The target is the thiamine biosynthesis protein ThiS from Actinomycetota.

Target sequence: MPVVRLHGPLRKLAGGGEHRLDGATVVDLLGALERARPAVAGWILDERGHVRRHLNVFVAGDYAEEDTPVADGDRVDVLQSISGGD

Starting nanobody, numbered sequentially along the chain: QVQLQESGGGLVQAGGSLRLTCALSERISSNSLVGWFRQPPGKEREFVASLLWGDGTPHYTDSVKGRFTISRDNAENTLYLQMNSLKTEDTAVYYCAAIVRVDSRRRSQNVYWGQGTQVTVSS

Modelled complex:
Amino acid sequence: MPVVRLHGPLRKLAGGGEHRLDGATVVDLLGALERARPAVAGWILDERGHVRRHLNVFVAGDYAEEDTPVADGDRVDVLQSISGGD
Amino acid sequence: QVQLQESGGGLVQAGGSLRLTCALSERISSNSLVGWFRQPPGKEREFVASLLWGDGTPHYTDSVKGRFTISRDNAENTLYLQMNSLKTEDTAVYYCAAIVRVDSRRRSQNVYWGQGTQVTVSS
Repeated sequence: MPVVRLHGPLRKLAGGGEHRLDGATVVDLLGALERARPAVAGWILDERGHVRRHLNVFVAGDYAEEDTPVADGDRVDVLQSISGGD
Repeated sequence: QVQLQESGGGLVQAGGSLRLTCALSERISSNSLVGWFRQPPGKEREFVASLLWGDGTPHYTDSVKGRFTISRDNAENTLYLQMNSLKTEDTAVYYCAAIVRVDSRRRSQNVYWGQGTQVTVSS
């Protein structure tokens, strides 16, 4: 399974920094995270199901788009780029 | 065209300290995210620490909290990583990264990487 790693405010909101989930792409994986952790629902994906623009996602240490494939064992880091907020 | 240049890596004994420096070739916007990643031998590159350029708010991966400090000097256009209480598992090539927003209306961003600097922690 891929591992989603959350940092900063999202880590606190989700009740933990590491989440093992299934998903074929970044957006599928983060959708699974929102379903597994309802407290973060709407904070990662927008109402149209796209990854919010202020989030920066890295797959295996490389910058990724929401449709980037994710393999078993990949580390997925989710970083924020907006000051002062969640 | 932001160029990032890391320095300060080297060989250090466990329990020791190193300070990594990342010089940015031009000024970046306050909403840019900068940070450090590392690639341990035989493993994928992993997140270490980041800060938002404008306010300096830092975030750390769990394994370095309390030991590493990320900071920046806006006047010198420089990002730092102070690494204390180093462990053998901190051995890696450390990369500086900058995520600079290109177009606020789209999810288009330029991601710039440094060349990497080797940190080796001996027991």

All structures and binding effects described here are computed predictions, and none has been measured.

## Variant 1: R105S

The binder's R105, in CDR3, only grazes target R53. Should R105S be adopted, the target is predicted to be held about equally tightly, so the starting design remains the incumbent.

Serine grazes R53 too, and binder Q109 picks up a hydrogen bond to target Y63. The long, charged side chain at 105 apparently contributes little.

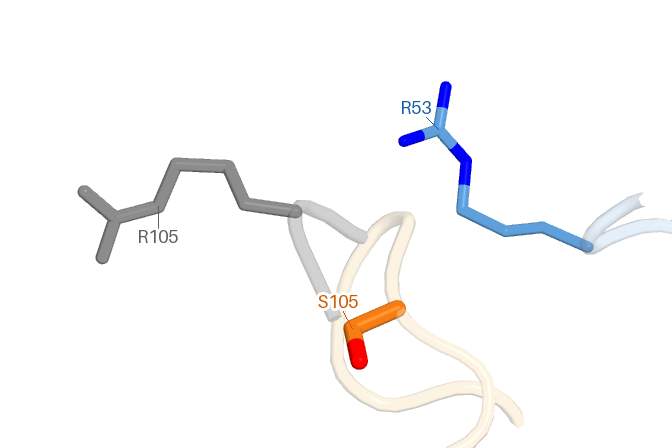
R105S beside target R53, with the old side chain gray, the new one orange and target residues blue, as in all close-ups. Each close-up shows one of several predicted models, with close polar atoms joined by dashes; the discussion ignores those that don't recur across predictions.

## Variant 2: R107D/Q109K

In CDR3, R107 forms a salt bridge with target E65, while Q109 brushes target R53, N56 and Y63. For R107D/Q109K, the model expects binding to rise sharply, and this becomes the incumbent.

D107 packs against target R53 and pairs with its charge. K109 hydrogen-bonds to target N56 and the backbone of R53 and L55. Lysine's reach and positive tip suit backbone carbonyls, a plausible source of the gain, though the two changes are not tested separately.

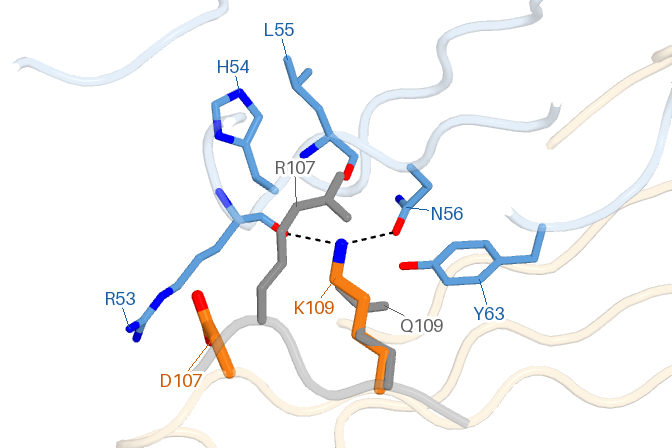
R107D/Q109K with target R53, H54, L55, N56 and Y63, the old binder overlaid on the new pose.

## Variant 3: L52T

L52, in CDR2, lies against target S81, I82 and S83. With L52T, the binder is predicted to grip the target better, and the change is carried forward.

Threonine still packs against S81 and I82 and adds a hydrogen bond to the I82 backbone. Binder N31 gains a backbone hydrogen bond to target S81, and binder L33 reaches target N56 and F58, although some packing on target G8 and R75 goes. A compact polar residue probably lets CDR1 and CDR2 settle closer to the target's tail.

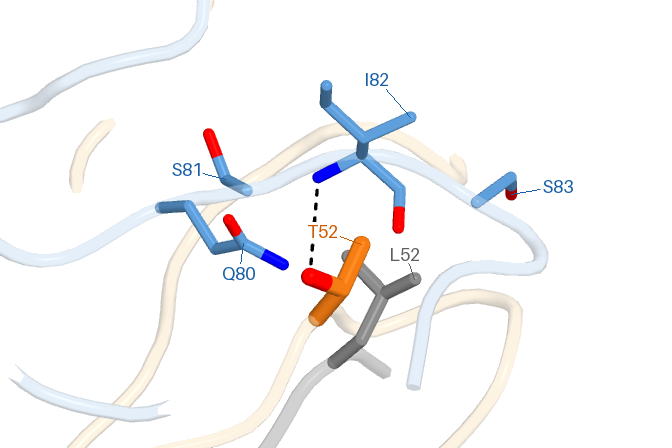
L52T against target Q80, S81, I82 and S83.

## Variant 4: T52Q

The binder's T52 touches target S81 and I82 and hydrogen-bonds to the latter's backbone. In the event of T52Q, predicted affinity decreases, so threonine stays.

Glutamine keeps both interactions with I82 but leaves S81, and the contacts just gained by binder N31 and L33 disappear. The hydrogen bond alone is evidently not enough, and threonine's small size seems to matter as well.

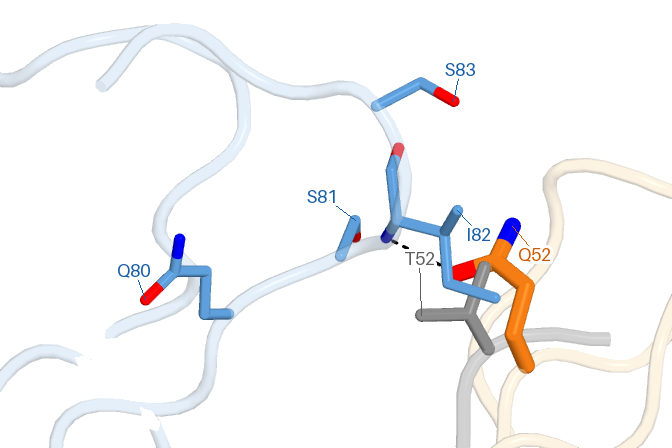
T52Q against target Q80, S81, I82 and S83.

## Variant 5: D107P

The binder's D107 packs against target R53 and forms a salt bridge with it. Should D107P be adopted, the modelled hold on the target stays about the same, and the incumbent stands.

Proline scarcely reaches R53, and binder T61 loses its hydrogen bond to target R5. The salt bridge looks dispensable, which hints that K109 is the more useful half of variant 2.

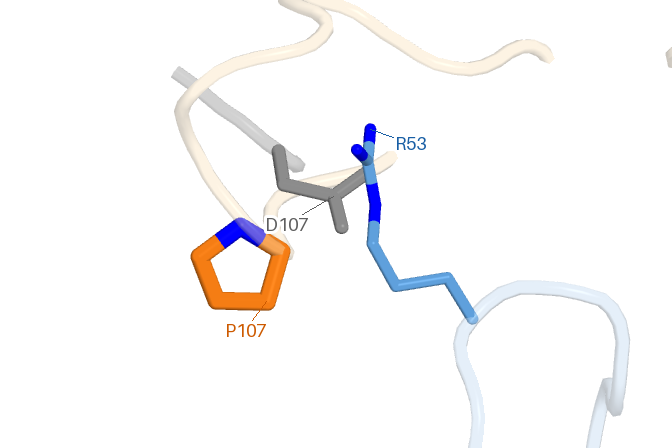
D107P beside target R53.

## Variant 6: N31S

N31, in CDR1, makes a backbone hydrogen bond to target S81. For N31S, the model expects binding to fall, so asparagine is kept.

Serine rests against target G84 instead. Binder L33 slips off target F58 and binder I99 off target N56, which a new salt bridge from binder R101 to target D86 does not offset. Asparagine may help shape the loop, which would explain how a side-chain swap costs a backbone bond.

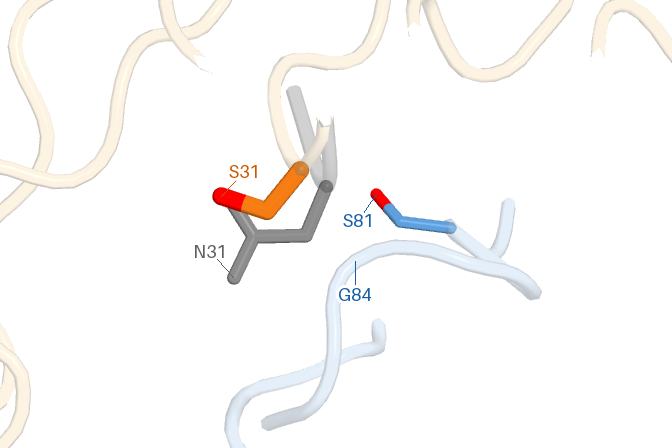
N31S with target S81 and G84.

## Variant 7: L33F/D55V

L33, in CDR1, nestles among target N56, F58, L79 and S81, while D55, in CDR2, just skims target I82. With L33F/D55V, the computed grip is worse, and neither change is kept.

F33 retains only F58 and L79, V55 has no lasting contact, and binder N31 loses its bond to target S81. The rigid ring may be too bulky for leucine's space, but valine could share the blame.

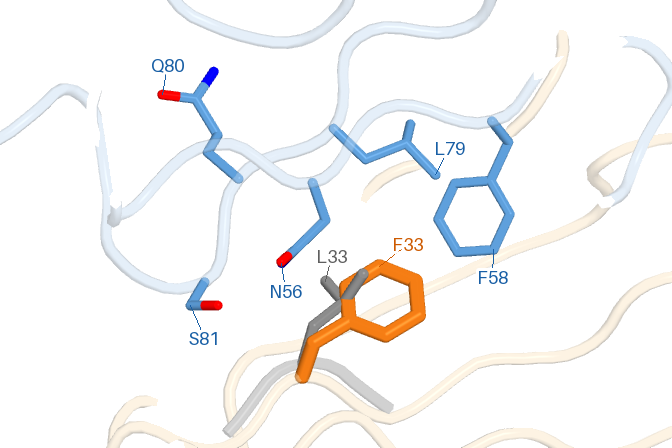
L33F among target N56, F58, L79, Q80 and S81.

## Variant 8: D55A/I99R

The binder's D55 is at the margin near target I82, whereas I99, in CDR3, packs against target N56, F58 and Y63. In the event of D55A/I99R, predicted affinity drops steeply, and the incumbent stays.

The model cannot place this variant reliably, so its contacts are unknown. Forcing a long, charged arginine against an aromatic patch is the likelier problem, although that is an inference from the incumbent's structure.

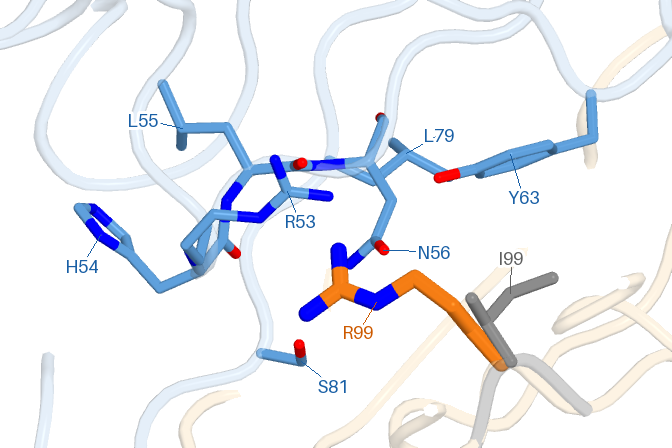
I99R near target R53 to N56, Y63, L79 and S81, the variant overlaid on the earlier design's pose.

## Variant 9: I99V/D107R

The binder's I99 sits on target N56, F58 and Y63, and its D107 pairs with target R53. Should I99V/D107R be adopted, the target is predicted to be held more tightly, making this the incumbent.

Valine gives up N56 but keeps the aromatic residues. The restored R107 packs against target H50, hydrogen-bonds to the V51 backbone and forms a salt bridge with E66. Binder R101 also pairs with target D86, while binder T61 lets go of target R5. A smaller hydrophobic residue may seat CDR3 better, but either change could be responsible.

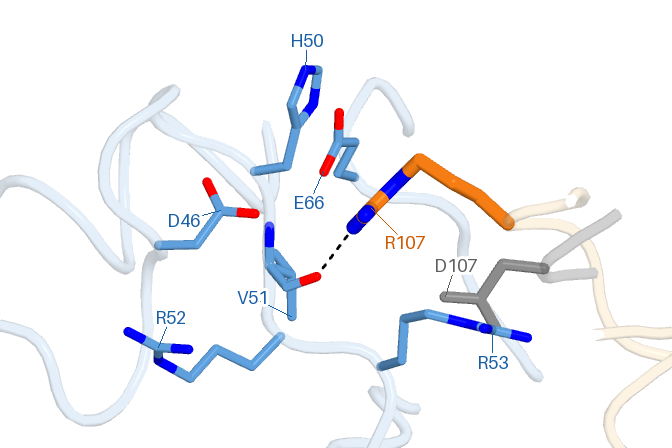
D107R with target D46, H50, V51, R52, R53 and E66.

## Variant 10: R107L/K109H

The binder's R107 engages target H50, V51 and E66, and its K109 bonds to target N56 and the backbone of R53 and L55. For R107L/K109H, the model expects binding to fall a long way, and both changes are dropped.

Leucine merely packs against target R53, and histidine turns to target Y63, packing and hydrogen-bonding there. Binder R101 and S104 lose polar contacts too. Since 107 tolerates proline in variant 5, the likelier cause is that histidine lacks lysine's reach and dependable charge.

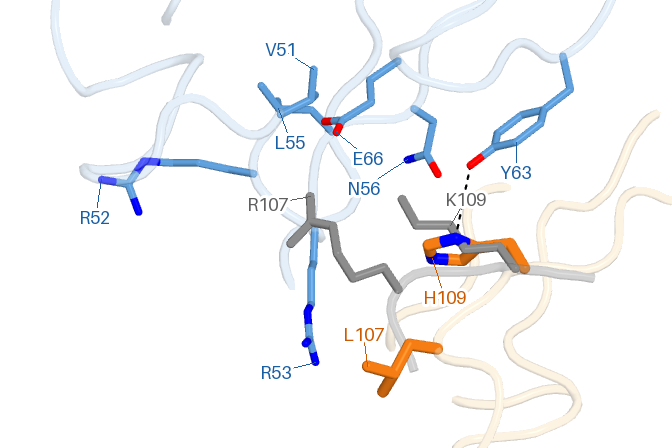
R107L/K109H with target V51, R52, R53, L55, N56, Y63 and E66.

## Variant 11: R107E

Again the binder's R107 starts out against target H50, V51 and E66. With R107E, the predicted grip is about the same, so arginine remains.

Glutamate switches to target R53, packing against it and forming a salt bridge. With both acidic and basic target residues nearby, either charge can apparently find a partner. This tolerance points indirectly to V99 as the useful change in variant 9.

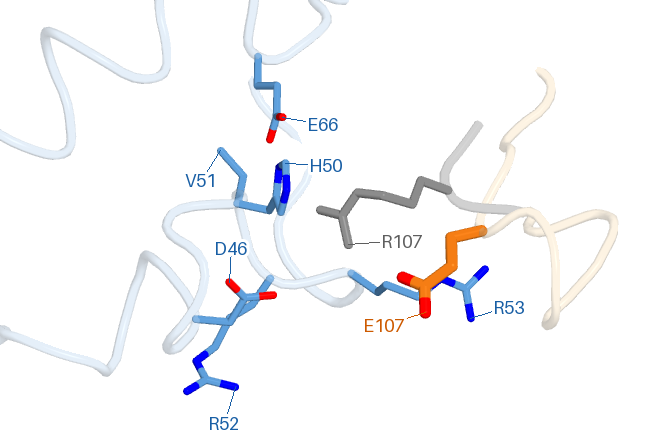
R107E with target D46, H50, V51, R52, R53 and E66.

## Variant 12: N31R/S50G

The binder's N31 bonds through its backbone to target S81, and S50, in CDR2, lightly touches target L79. In the event of N31R/S50G, computed affinity decreases greatly, and the incumbent is unchanged.

R31 trades the S81 bond for a salt bridge with target D86, and G50 makes no stable contact. Binder S30 loses target S83, while framework residues F37 and F47 lose target G61 and D77. Arginine may displace CDR1 and glycine may loosen the strand, but their effects cannot be separated.

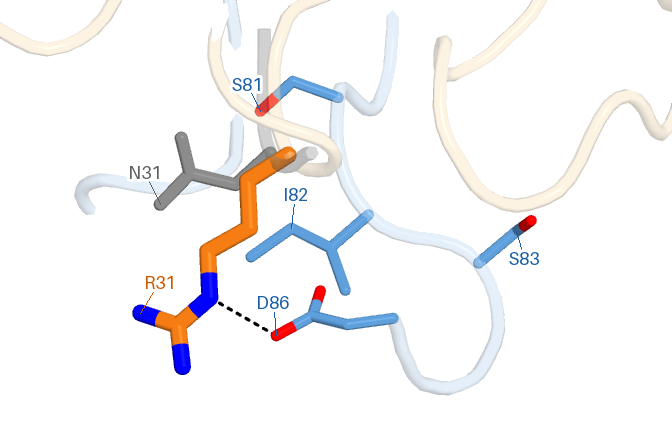
N31R with target S81, I82, S83 and D86.

## Variant 13: D55T/R106K

The binder's D55 skims target I82, and R106, in CDR3, makes a backbone hydrogen bond to target R53. Should D55T/R106K be adopted, the target is expected to be held about as tightly, so neither is carried forward.

Threonine packs against target S83, and lysine preserves the backbone bond. That fits a peripheral role for 55 and a conservative swap at 106.

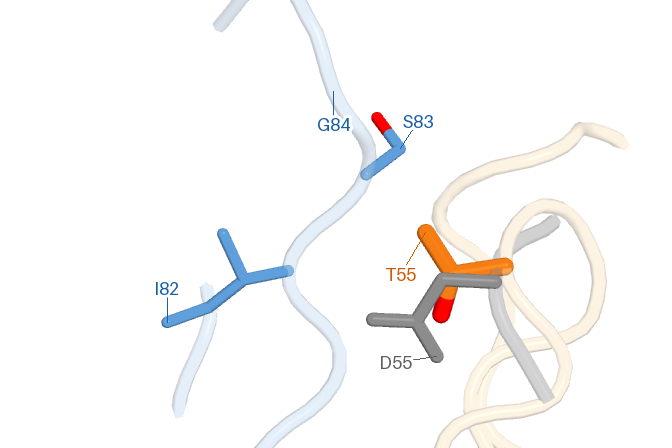
D55T near target I82, S83 and G84.

## Variant 14: L33Q

The binder's L33 fills the space between target N56, F58, L79 and S81. For L33Q, the model expects binding to fall heavily, so leucine stays.

Glutamine hydrogen-bonds to target N56 and the Q80 backbone and still touches L79 and S81, but it loses F58. Binder S30 and R101 also release target S83 and D86. The new hydrogen bonds probably cannot repay the cost of burying an amide in place of hydrophobic packing.

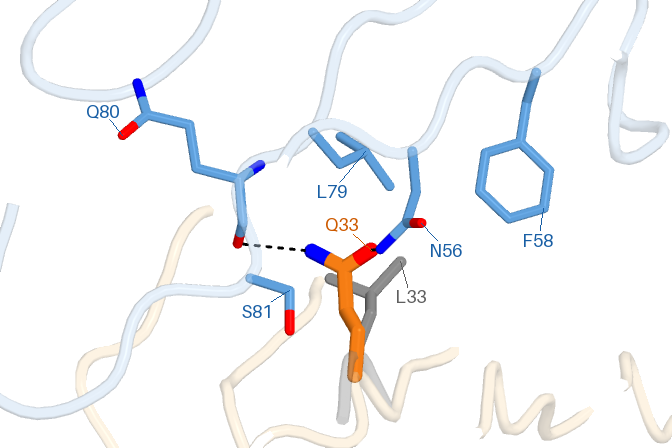
L33Q among target N56, F58, L79, Q80 and S81.

## Variant 15: N31K/R101L

The binder's N31 holds target S81. R101, in CDR3, packs against target H54 and the like-charged R53, bonds to the S81 backbone and pairs with D86. With N31K/R101L, the modelled grip is worse, and the incumbent stays.

Lysine only brushes target S81, I82 and G84, and leucine finds no steady partner. Binder S30 and L33 lose target S83 and F58. Both changes remove links to the target's tail, so either could explain the decline.

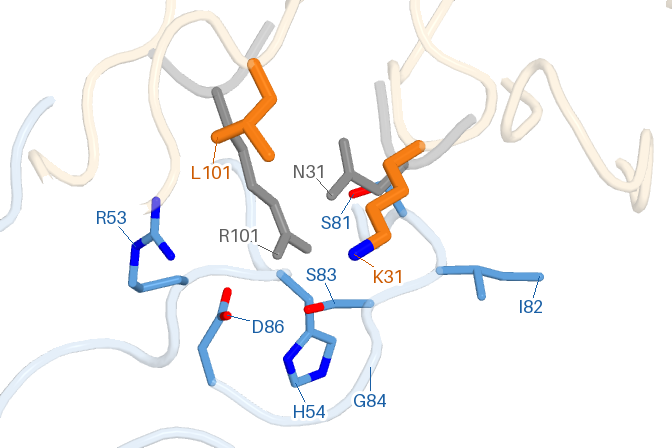
N31K/R101L with target R53, H54, S81 to G84 and D86.

## Variant 16: S30T/L33I

In CDR1, S30 hydrogen-bonds to target S83, and L33 contacts target N56, F58, L79 and S81. In the event of S30T/L33I, predicted affinity decreases sharply, and neither change is kept.

Threonine makes no lasting contact, isoleucine keeps only L79, and binder R101 loses target S81 and D86. Both new residues branch next to the backbone, which may distort CDR1. Hydrophobicity alone does not seem to reproduce leucine's fit, although I33 is not tested by itself.

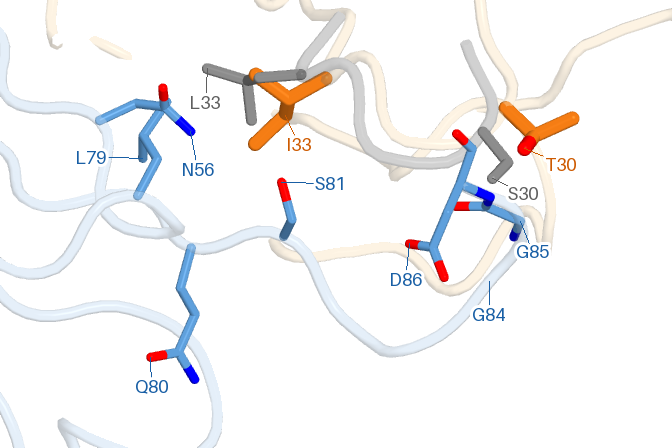
S30T/L33I with target N56, L79, Q80, S81, G84, G85 and D86.

## What the predictions favor

The best design is variant 9, which differs from the start by L52T/I99V/Q109K and is predicted to bind far better.

Final sequence: QVQLQESGGGLVQAGGSLRLTCALSERISSNSLVGWFRQPPGKEREFVASLTWGDGTPHYTDSVKGRFTISRDNAENTLYLQMNSLKTEDTAVYYCAAVVRVDSRRRSKNVYWGQGTQVTVSS

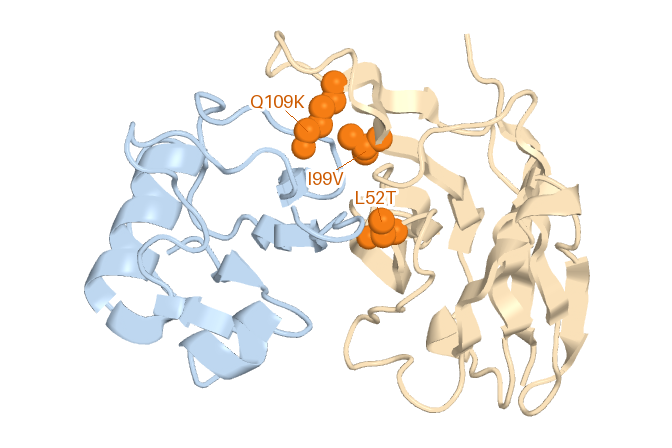
The whole final complex, with the target pale blue, the binder pale orange and side chains that differ from the start as orange spheres.

The predictions favor well-fitted hydrophobic side chains over target F58, Y63 and L79: leucine at binder 33 and a compact residue such as valine at 99. Framework residues F37, F47 and W113, which are never varied, pack on the same face.

Around that core, the target's backbone offers polar anchors. Lysine at binder 109 reaches the R53 to N56 stretch, while threonine at 52 and asparagine at 31 hold the tail at I82 and S81, supported by S30 and R101. Binder positions 55, 105, 106 and 107 look more forgiving.

Avoid a polar residue at 33 and a long one at 52. Be wary of reshaping 33, putting a charge at 99, or replacing N31 or K109. An extra salt bridge or hydrogen bond does not predict tighter binding here when it comes at the expense of packing on F58 or the hold on S81.